The target is the U-box domain of Arabidopsis thaliana U-box domain-containing protein 29: TVPSFFKCPISLDVMRSPVSLCTGVTYDRASIQRWLDGGNNTCPATMQLLKTKDFVPNLTLQRLINIWSDSIGRR

The starting antibody Fv, numbered sequentially along each chain, is: VH: EVQLVQSGAEVKKPGSSVKVSCKASGYTRTGLHMHWVRQAPGQGLEWIGEISTFLGIAKYNQKFKDRATLTVDKSTSTAYMELSSLRSEDTAVYYCARVDLLRFFPYPDVWGQGTLVTVSS VL: DIQMTQSPSSVSASVGDRVTITCKASQSISSDLAWYQQKPGKSPKLLIYKAGNLASGVPSRFSDSGSGTDFTLTISSLQPEDFATYFCQQEYDLPLTFGGGTKVEIK

The predicted pose of the binder on its target:
């Protein structure tokens, strides 16, 4: 059960803070930040060279993850 | 703890194809890139390509782009390398090698045991 | 493609000797170089990555130096288990390319 679209491509864990790269791929902030800080200039999932290392929060995905997380934790 | 286990040796005729498998034994919980590298007898290493296991997107050495196909099966944690139109000079040991994305560096650090492919008539 | 030229192709040395292997890139690769050890009949084993970083479990007698085009691997005091072939690999640009290898033989 964890939907695949909630998983970070680096960790394969549920994203706590989803952020999107210029390639359109979304990662957990902590994981992608460490990847970039390690001197890596590519999008891990697509292996494309990044035009920019900037990323932006994916607020819609964050909302969906939170809703989903609440639904499975209600027992 | 992760080991990469490759399929067994193969003897092939010129013009045929070979598909080598590479399965992660042990439990892997992270995103990976899988590289494929070959080594002809008594020769150095030659990079064939790499595949991102998350999206199945591959990049190839231009030398092999028309003959090599890299794929992954996420459900079995198995990567595959298929090489078509085999020639005698394709005789080599074929290795898979992984990059664990959670280690945050792009170098293969775990290699499979190698698969000997012999192409002879 | 970036060509990686290793020298020497082989070296004979005694236990305790300092061994130096060189690797030259056909263009600058910054510090994007790895070193591998390969024993006969075995797959390669990563020794050093991003110039200067020892892989887990690798003894401190292994070190490297260099940047740009010229790189060296040094084994400060050769041990019996160090006889093997050593390869450099650049990861600056695709296709990834390896040096031709240096065979280290114990006298």
């Amino acid at each position: 059960t964890v939907p695949s679209f909630f998983k970070c491509p680096i960790s394969l864990d549920v994203m706590r803070s989803p952020v999107s790269l210029c390639t359109g791929v979304t990662y957990d902030r902590a994981s992608i930040q460490r990847w970039l800080d390690g001197g890596n200039n590519t999008c891990p999932a697509t292996m494309q060279l990044l035009k920019t290392k900037d990323f932006v929060p994916n607020l819609t995905l964050q909302r969906l993850i939170n809703i989903w997380s609440d639904s499975i934790g209600r027992r | 703890e992760v080991q990469l286990v490759q399929s067994g040796a193969e003897v092939k005729k010129p013009g045929s194809s070979v598909k080598v498998s590479c399965k992660a034994s042990g439990y892997t919980r992270t995103g990976l890139h899988m590289h494929w590298v070959r080594q002809a007898p008594g020769q150095g290493l030659e990079w064939i390509g790499e595949i991102s296991t998350f999206l199945g997107i591959a990049k190839y050495n231009q030398k092999f782009k028309d003959r090599a196909t890299l794929t992954v099966d996420k459900s079995t944690s198995t990567a595959y390398m298929e090489l078509s139109s085999l020639r005698s000079e394709d005789t080599a040991v074929y290795y898979c090698a992984r990059v664990d994305l959670l280690r945050f560096f792009p170098y293969p650090d775990v290699w499979g045991q190698g698969t000997l492919v012999t192409v002879s008539s | 493609d970036i060509q990686m030229t290793q020298s020497p192709s082989s070296v004979s040395a005694s236990v305790g000797d300092r061994v130096t292997i060189t690797c030259k890139a056909s263009q600058s690769i910054s510090s994007d170089l790895a070193w591998y050890q390969q024993k006969p009949g075995k797959s390669p084993k990563l020794l050093i990555y991003k110039a200067g970083n020892l892989a887990s479990g690798v003894p401190s007698r292994f070190s490297d130096s260099g940047s740009g085009t010229d790189f060296t691997l040094t084994i400060s005091s050769l041990q019996p288990e160090d006889f093997a072939t050593y390869f450099c690999q650049q990861e600056y640009d695709l296709p990834l390319t390896f040096g031709g290898g240096t065979k280290v033989e114990i006298k």

Every structure and binding effect here is computed, and nothing has been measured.

Problem: Would light-chain K50S hurt how this binder sticks to the target?

Solution: Yes, it's predicted to hurt badly. In CDR-L2, K50 only grazes target G38 and G39, yet with serine the binder cannot be placed reliably. Such light contacts do not explain so large a loss.

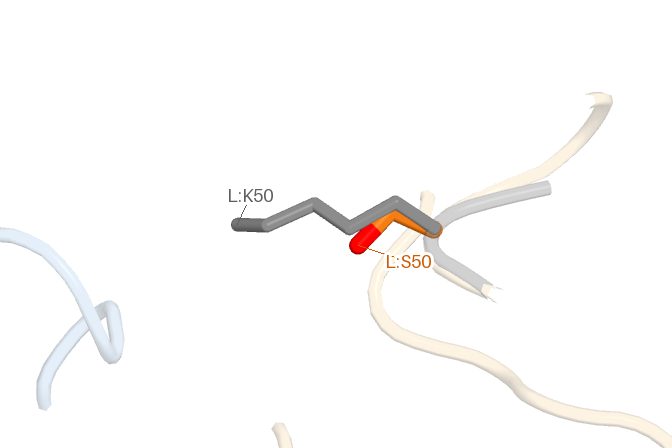
Light-chain K50S, with the old binder laid onto the new pose; close-ups show old side chains in gray, new ones in orange and any target residues in blue. Only one of the repeated predictions is pictured each time, with dashes for its possible hydrogen bonds; only those that persist from model to model count as bonds in the text.

Problem: Does heavy-chain H33Y+S52G+G56E gain or lose affinity compared with the running best?

Solution: Neither; predicted affinity is about conserved. In CDR-H1, Y33 keeps histidine's hydrogen bond to the target P44 backbone and its packing against P44 and M47. In CDR-H2, G52 gives up serine's hydrogen bonds, while position 56 makes no lasting contact either way. The start remains the running best.

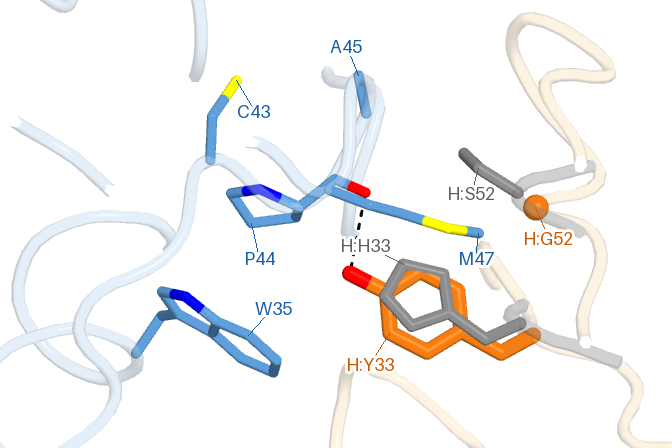
Heavy-chain H33Y+S52G, with target W35, P44, A45 and M47.

Problem: Which direction does affinity move with heavy-chain R29I?

Solution: Downward, in the prediction. This CDR-H1 arginine brushes target S11 and L12, whereas isoleucine brushes only L12. Hydrogen bonds from heavy-chain G31 to target I10 and from heavy-chain S52 to target P44 disappear, suggesting that a branched side chain here shifts how the loops sit.

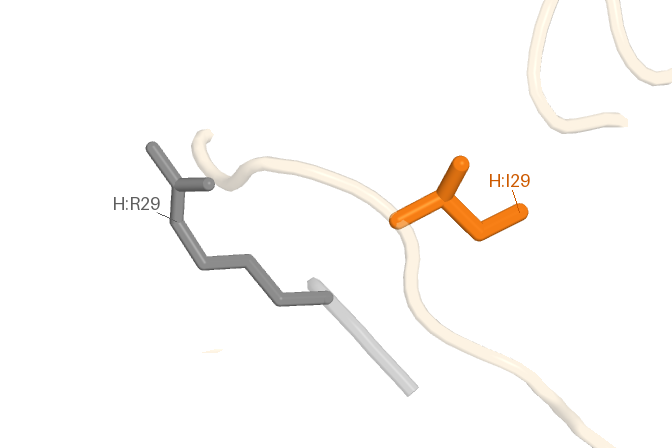
Heavy-chain R29I, with the old binder laid onto the new pose.

Problem: If we make heavy-chain F54L, do we lose affinity?

Solution: Yes, computed affinity falls. The CDR-H2 phenylalanine rests against target P9 and L12, but leucine keeps only P9. Other contacts come and go, with heavy-chain S52 losing its hold on target P44 and M47. An aromatic ring probably spans this nonpolar patch better.

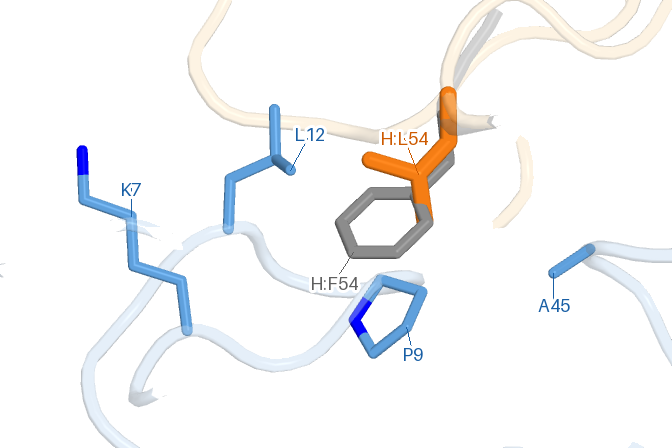
Heavy-chain F54L, with target K7, P9, L12 and A45.

Problem: Does binding survive heavy-chain S52G+F54Y intact?

Solution: Yes, and it is predicted to improve slightly. Y54 preserves the aromatic packing against target P9 and L12. G52 loses serine's hydrogen bonds to the target P44 and A45 backbones and only skims M47. These contacts do not explain the gain, and neither edit can be credited alone. This candidate becomes the running best.

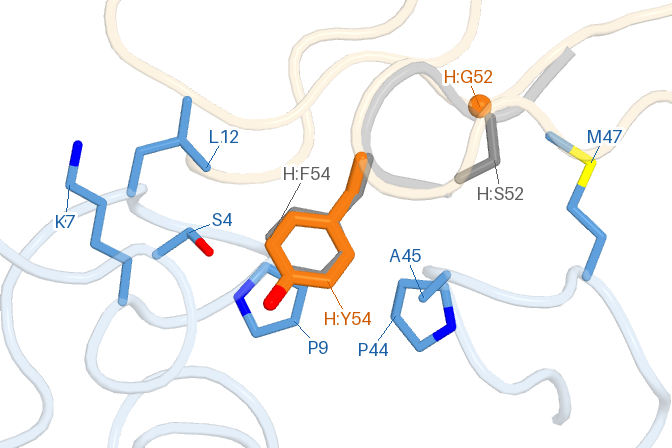
Heavy-chain S52G+F54Y, with target P9, L12, P44, A45 and M47.

Problem: Would heavy-chain F104Y hurt the binder's grip on the target?

Solution: No, the prediction shows no real effect. In CDR-H3, either ring lies against target I10, S31, R34 and W35, so the hydroxyl seems to be tolerated. A hydrogen bond from the Y104 backbone to target N40 brings no clear benefit, and the running best keeps F104.

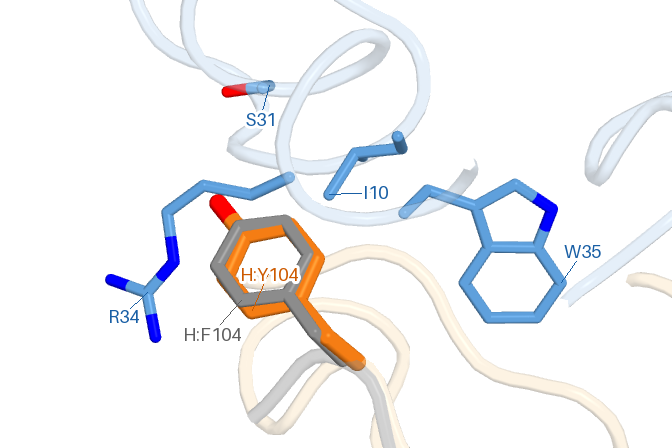
Heavy-chain F104Y, with target I10, S31, R34 and W35.

Problem: Does the heavy-chain H33L candidate gain or lose affinity against the running best?

Solution: It loses a great deal of predicted affinity. H33 hydrogen-bonds to the target P44 backbone and presses against P44 and M47; with leucine, no dependable binding arrangement emerges. Since tyrosine preserves those contacts, the site appears to suit a flat ring that can donate a hydrogen bond.

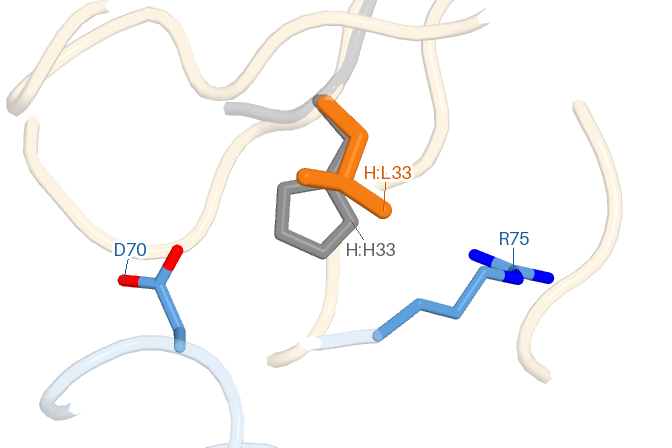
Heavy-chain H33L, with the old binder laid onto the new pose and target D70 and R75 drawn.

Problem: Which way does affinity move with heavy-chain R29K?

Solution: Nowhere much; it is expected to stay put. Lysine grazes target S11 and L12 just as arginine does, and heavy-chain L101 picks up packing against target P44. A long, flexible, positive side chain may preserve what isoleucine disturbs. The running best is unchanged.

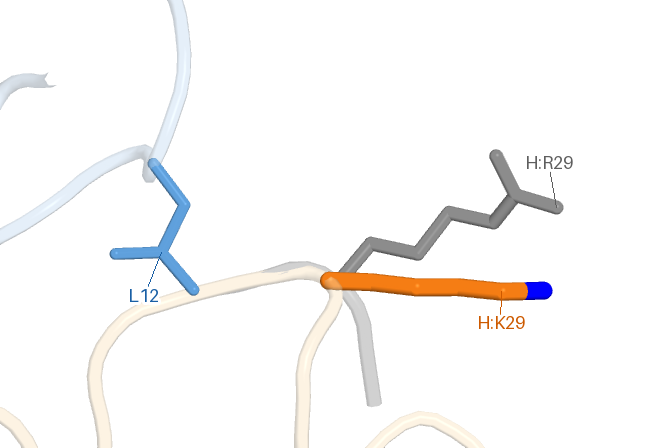
Heavy-chain R29K, with target L12.

Problem: If we make heavy-chain F104Q, do we lose affinity?

Solution: No, we gain a little in the prediction. Of the ring's partners, target I10, S31, R34 and W35, glutamine keeps only R34. Meanwhile heavy-chain L102 gains packing against target I10 and a backbone hydrogen bond to R34, which may compensate. Q104 enters the running best.

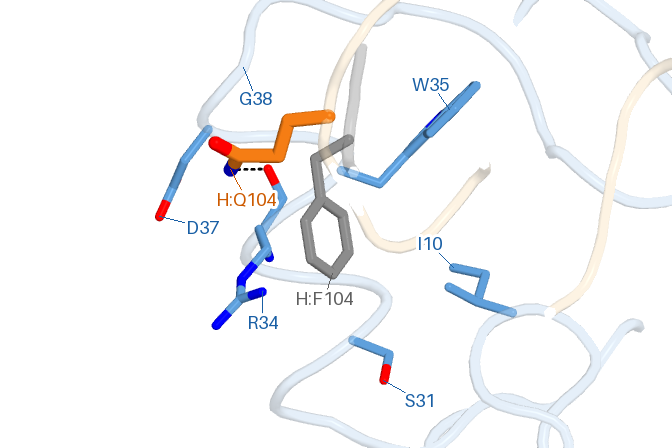
Heavy-chain F104Q, with target I10, S31, R34 and W35.

Problem: Does binding survive heavy-chain R29W+G31I+I51Y intact?

Solution: No, modelled binding weakens sharply. Beforehand, G31 makes a backbone-to-backbone hydrogen bond with target I10, R29 brushes target S11 and L12, and I51 in CDR-H2 brushes target M47. Afterward, the binder's placement is uncertain. Added bulk may crowd the close backbone approach, but no single edit can be blamed.

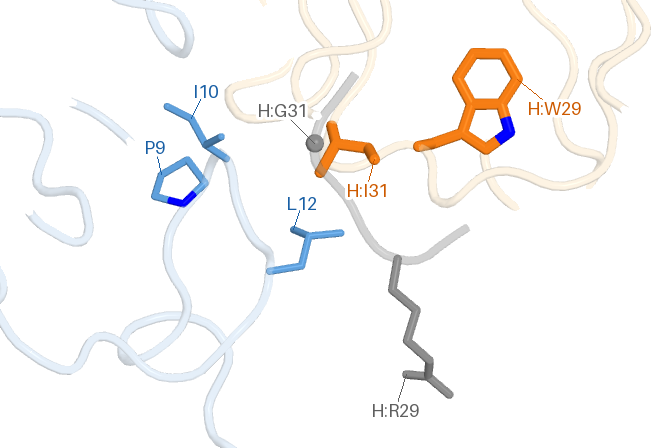
Heavy-chain R29W+G31I, with target P9, I10 and L12.

Problem: Would heavy-chain T30F+G52W hurt how the binder sticks?

Solution: Yes, it's predicted to hurt severely. T30 in CDR-H1 lightly touches target I10, S11 and L12, and G52 skims target M47. With both replaced by large rings, no trustworthy complex emerges. Perhaps one or both sites lack the room.

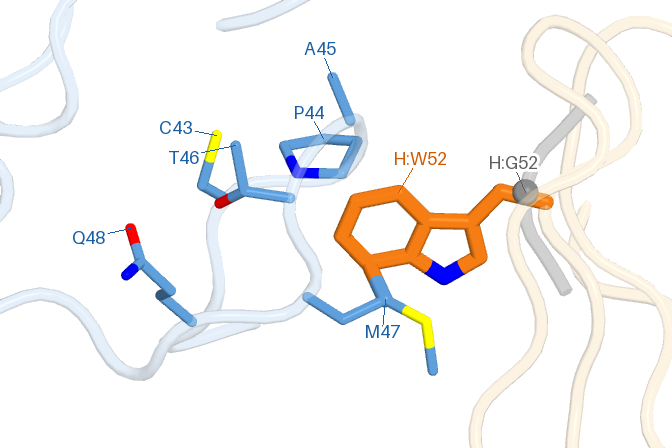
Heavy-chain G52W, with target P44, A45, T46 and M47.

Problem: Does heavy-chain R29K+Q104F+F105N gain or lose affinity compared with the running best?

Solution: It gains predicted affinity. F104 again covers target I10, S31, R34 and W35, and its backbone hydrogen-bonds to N40, while heavy-chain L102 gives up its recent gains. N105 grazes target W35, where F105 has no lasting contact, and K29 keeps arginine's light touches. Earlier results at 29 and 104 hint that N105 matters, but it is never tested alone. All three edits are carried forward.

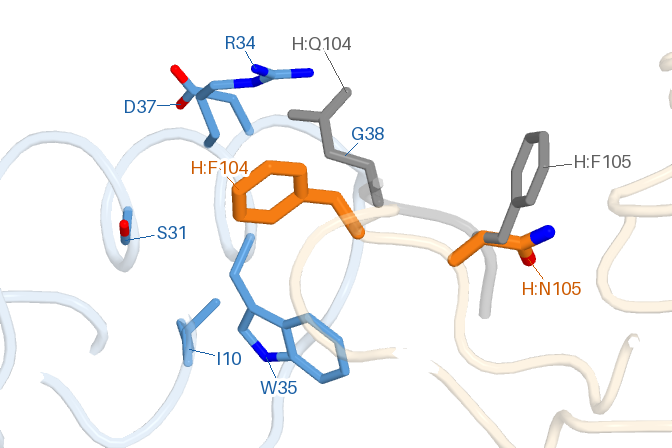
Heavy-chain Q104F+F105N, with target I10, S31, R34 and W35.

Problem: Which direction does affinity move with heavy-chain L102A?

Solution: Upward, as computed. The CDR-H3 leucine leans on target S11, whereas alanine merely brushes I10. Reduced contact does not itself explain a gain, though a smaller side chain might let the loop settle more easily. A102 joins the running best.

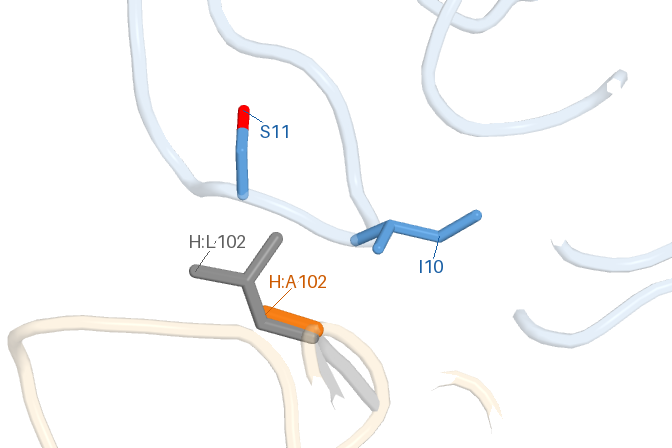
Heavy-chain L102A, with target I10 and S11.

Problem: If we make heavy-chain P106T, do we lose affinity?

Solution: No, predicted affinity is roughly kept. This CDR-H3 position trades packing against target N40 for W35. Heavy-chain K29 and K59 gain contacts with target L12 and M47 respectively, while heavy-chain L101 loses target P44. The exchanges seem to balance, and P106 stays.

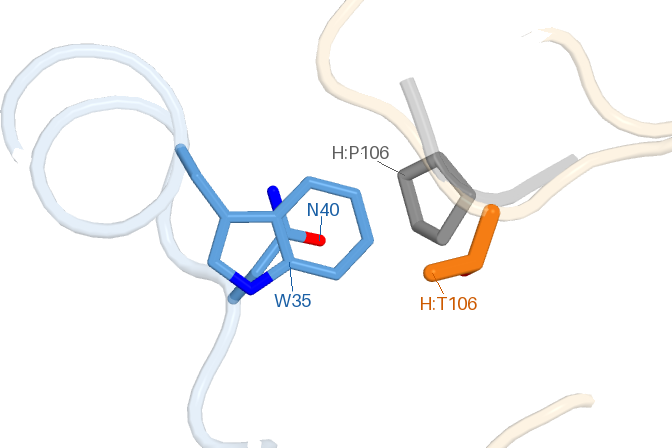
Heavy-chain P106T, with target W35 and N40.

Problem: Does binding survive heavy-chain T30L intact?

Solution: No, it is predicted to weaken greatly. Leucine loses threonine's light contacts with target I10, S11 and L12, and the hydrogen bond between heavy-chain G31 and target I10 disappears. New contacts around target P44, A45 and M47 apparently cannot compensate. A larger, nonpolar residue here probably displaces CDR-H1.

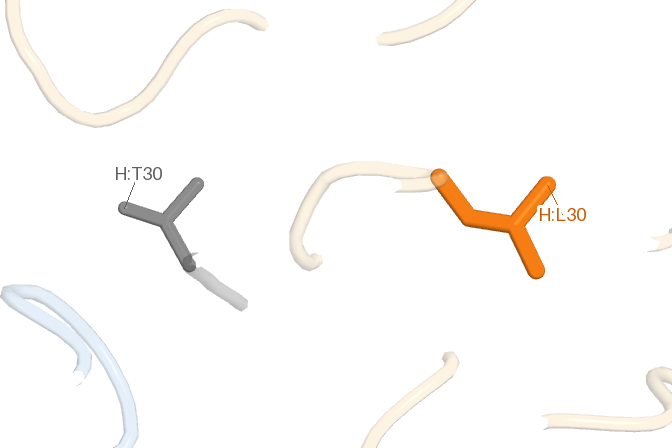
Heavy-chain T30L, with the old binder laid onto the new pose.

The overall best carries heavy-chain R29K+S52G+F54Y+L102A+F105N and is predicted to bind far better than the start, with moderate confidence in its modelled interface.

Its sequence is: VH: EVQLVQSGAEVKKPGSSVKVSCKASGYTKTGLHMHWVRQAPGQGLEWIGEIGTYLGIAKYNQKFKDRATLTVDKSTSTAYMELSSLRSEDTAVYYCARVDLARFNPYPDVWGQGTLVTVSS VL: DIQMTQSPSSVSASVGDRVTITCKASQSISSDLAWYQQKPGKSPKLLIYKAGNLASGVPSRFSDSGSGTDFTLTISSLQPEDFATYFCQQEYDLPLTFGGGTKVEIK

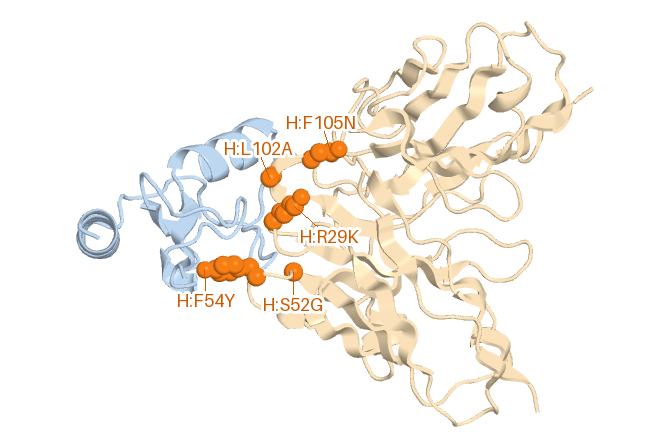
The whole final complex, with the target in pale blue, the binder in pale orange and side chains that differ from the start as orange spheres.

Against this target, the predictions favor a hydrogen-bonding ring at heavy-chain 33 for target P44 and M47, and an aromatic ring at heavy-chain 54 for target P9 and L12. They favor keeping heavy-chain T30 and G31, where the backbone meets target I10, with lysine or arginine at heavy-chain 29 and light-chain K50 beside target G39. Heavy-chain E50, L55, I57 and K59 line target A45 through M47, although no candidate varies them.

In CDR-H3, heavy-chain L101 and F104 cover target I10 and W35, though 104 also accepts tyrosine or glutamine. The favored combination has a small residue at heavy-chain 102 and asparagine at 105. The edits to avoid, by prediction, are light-chain K50S, leucine at heavy-chain 30, 33 or 54, isoleucine at heavy-chain 29, and combinations that add bulk around heavy-chain 29 to 31 and 51 to 52.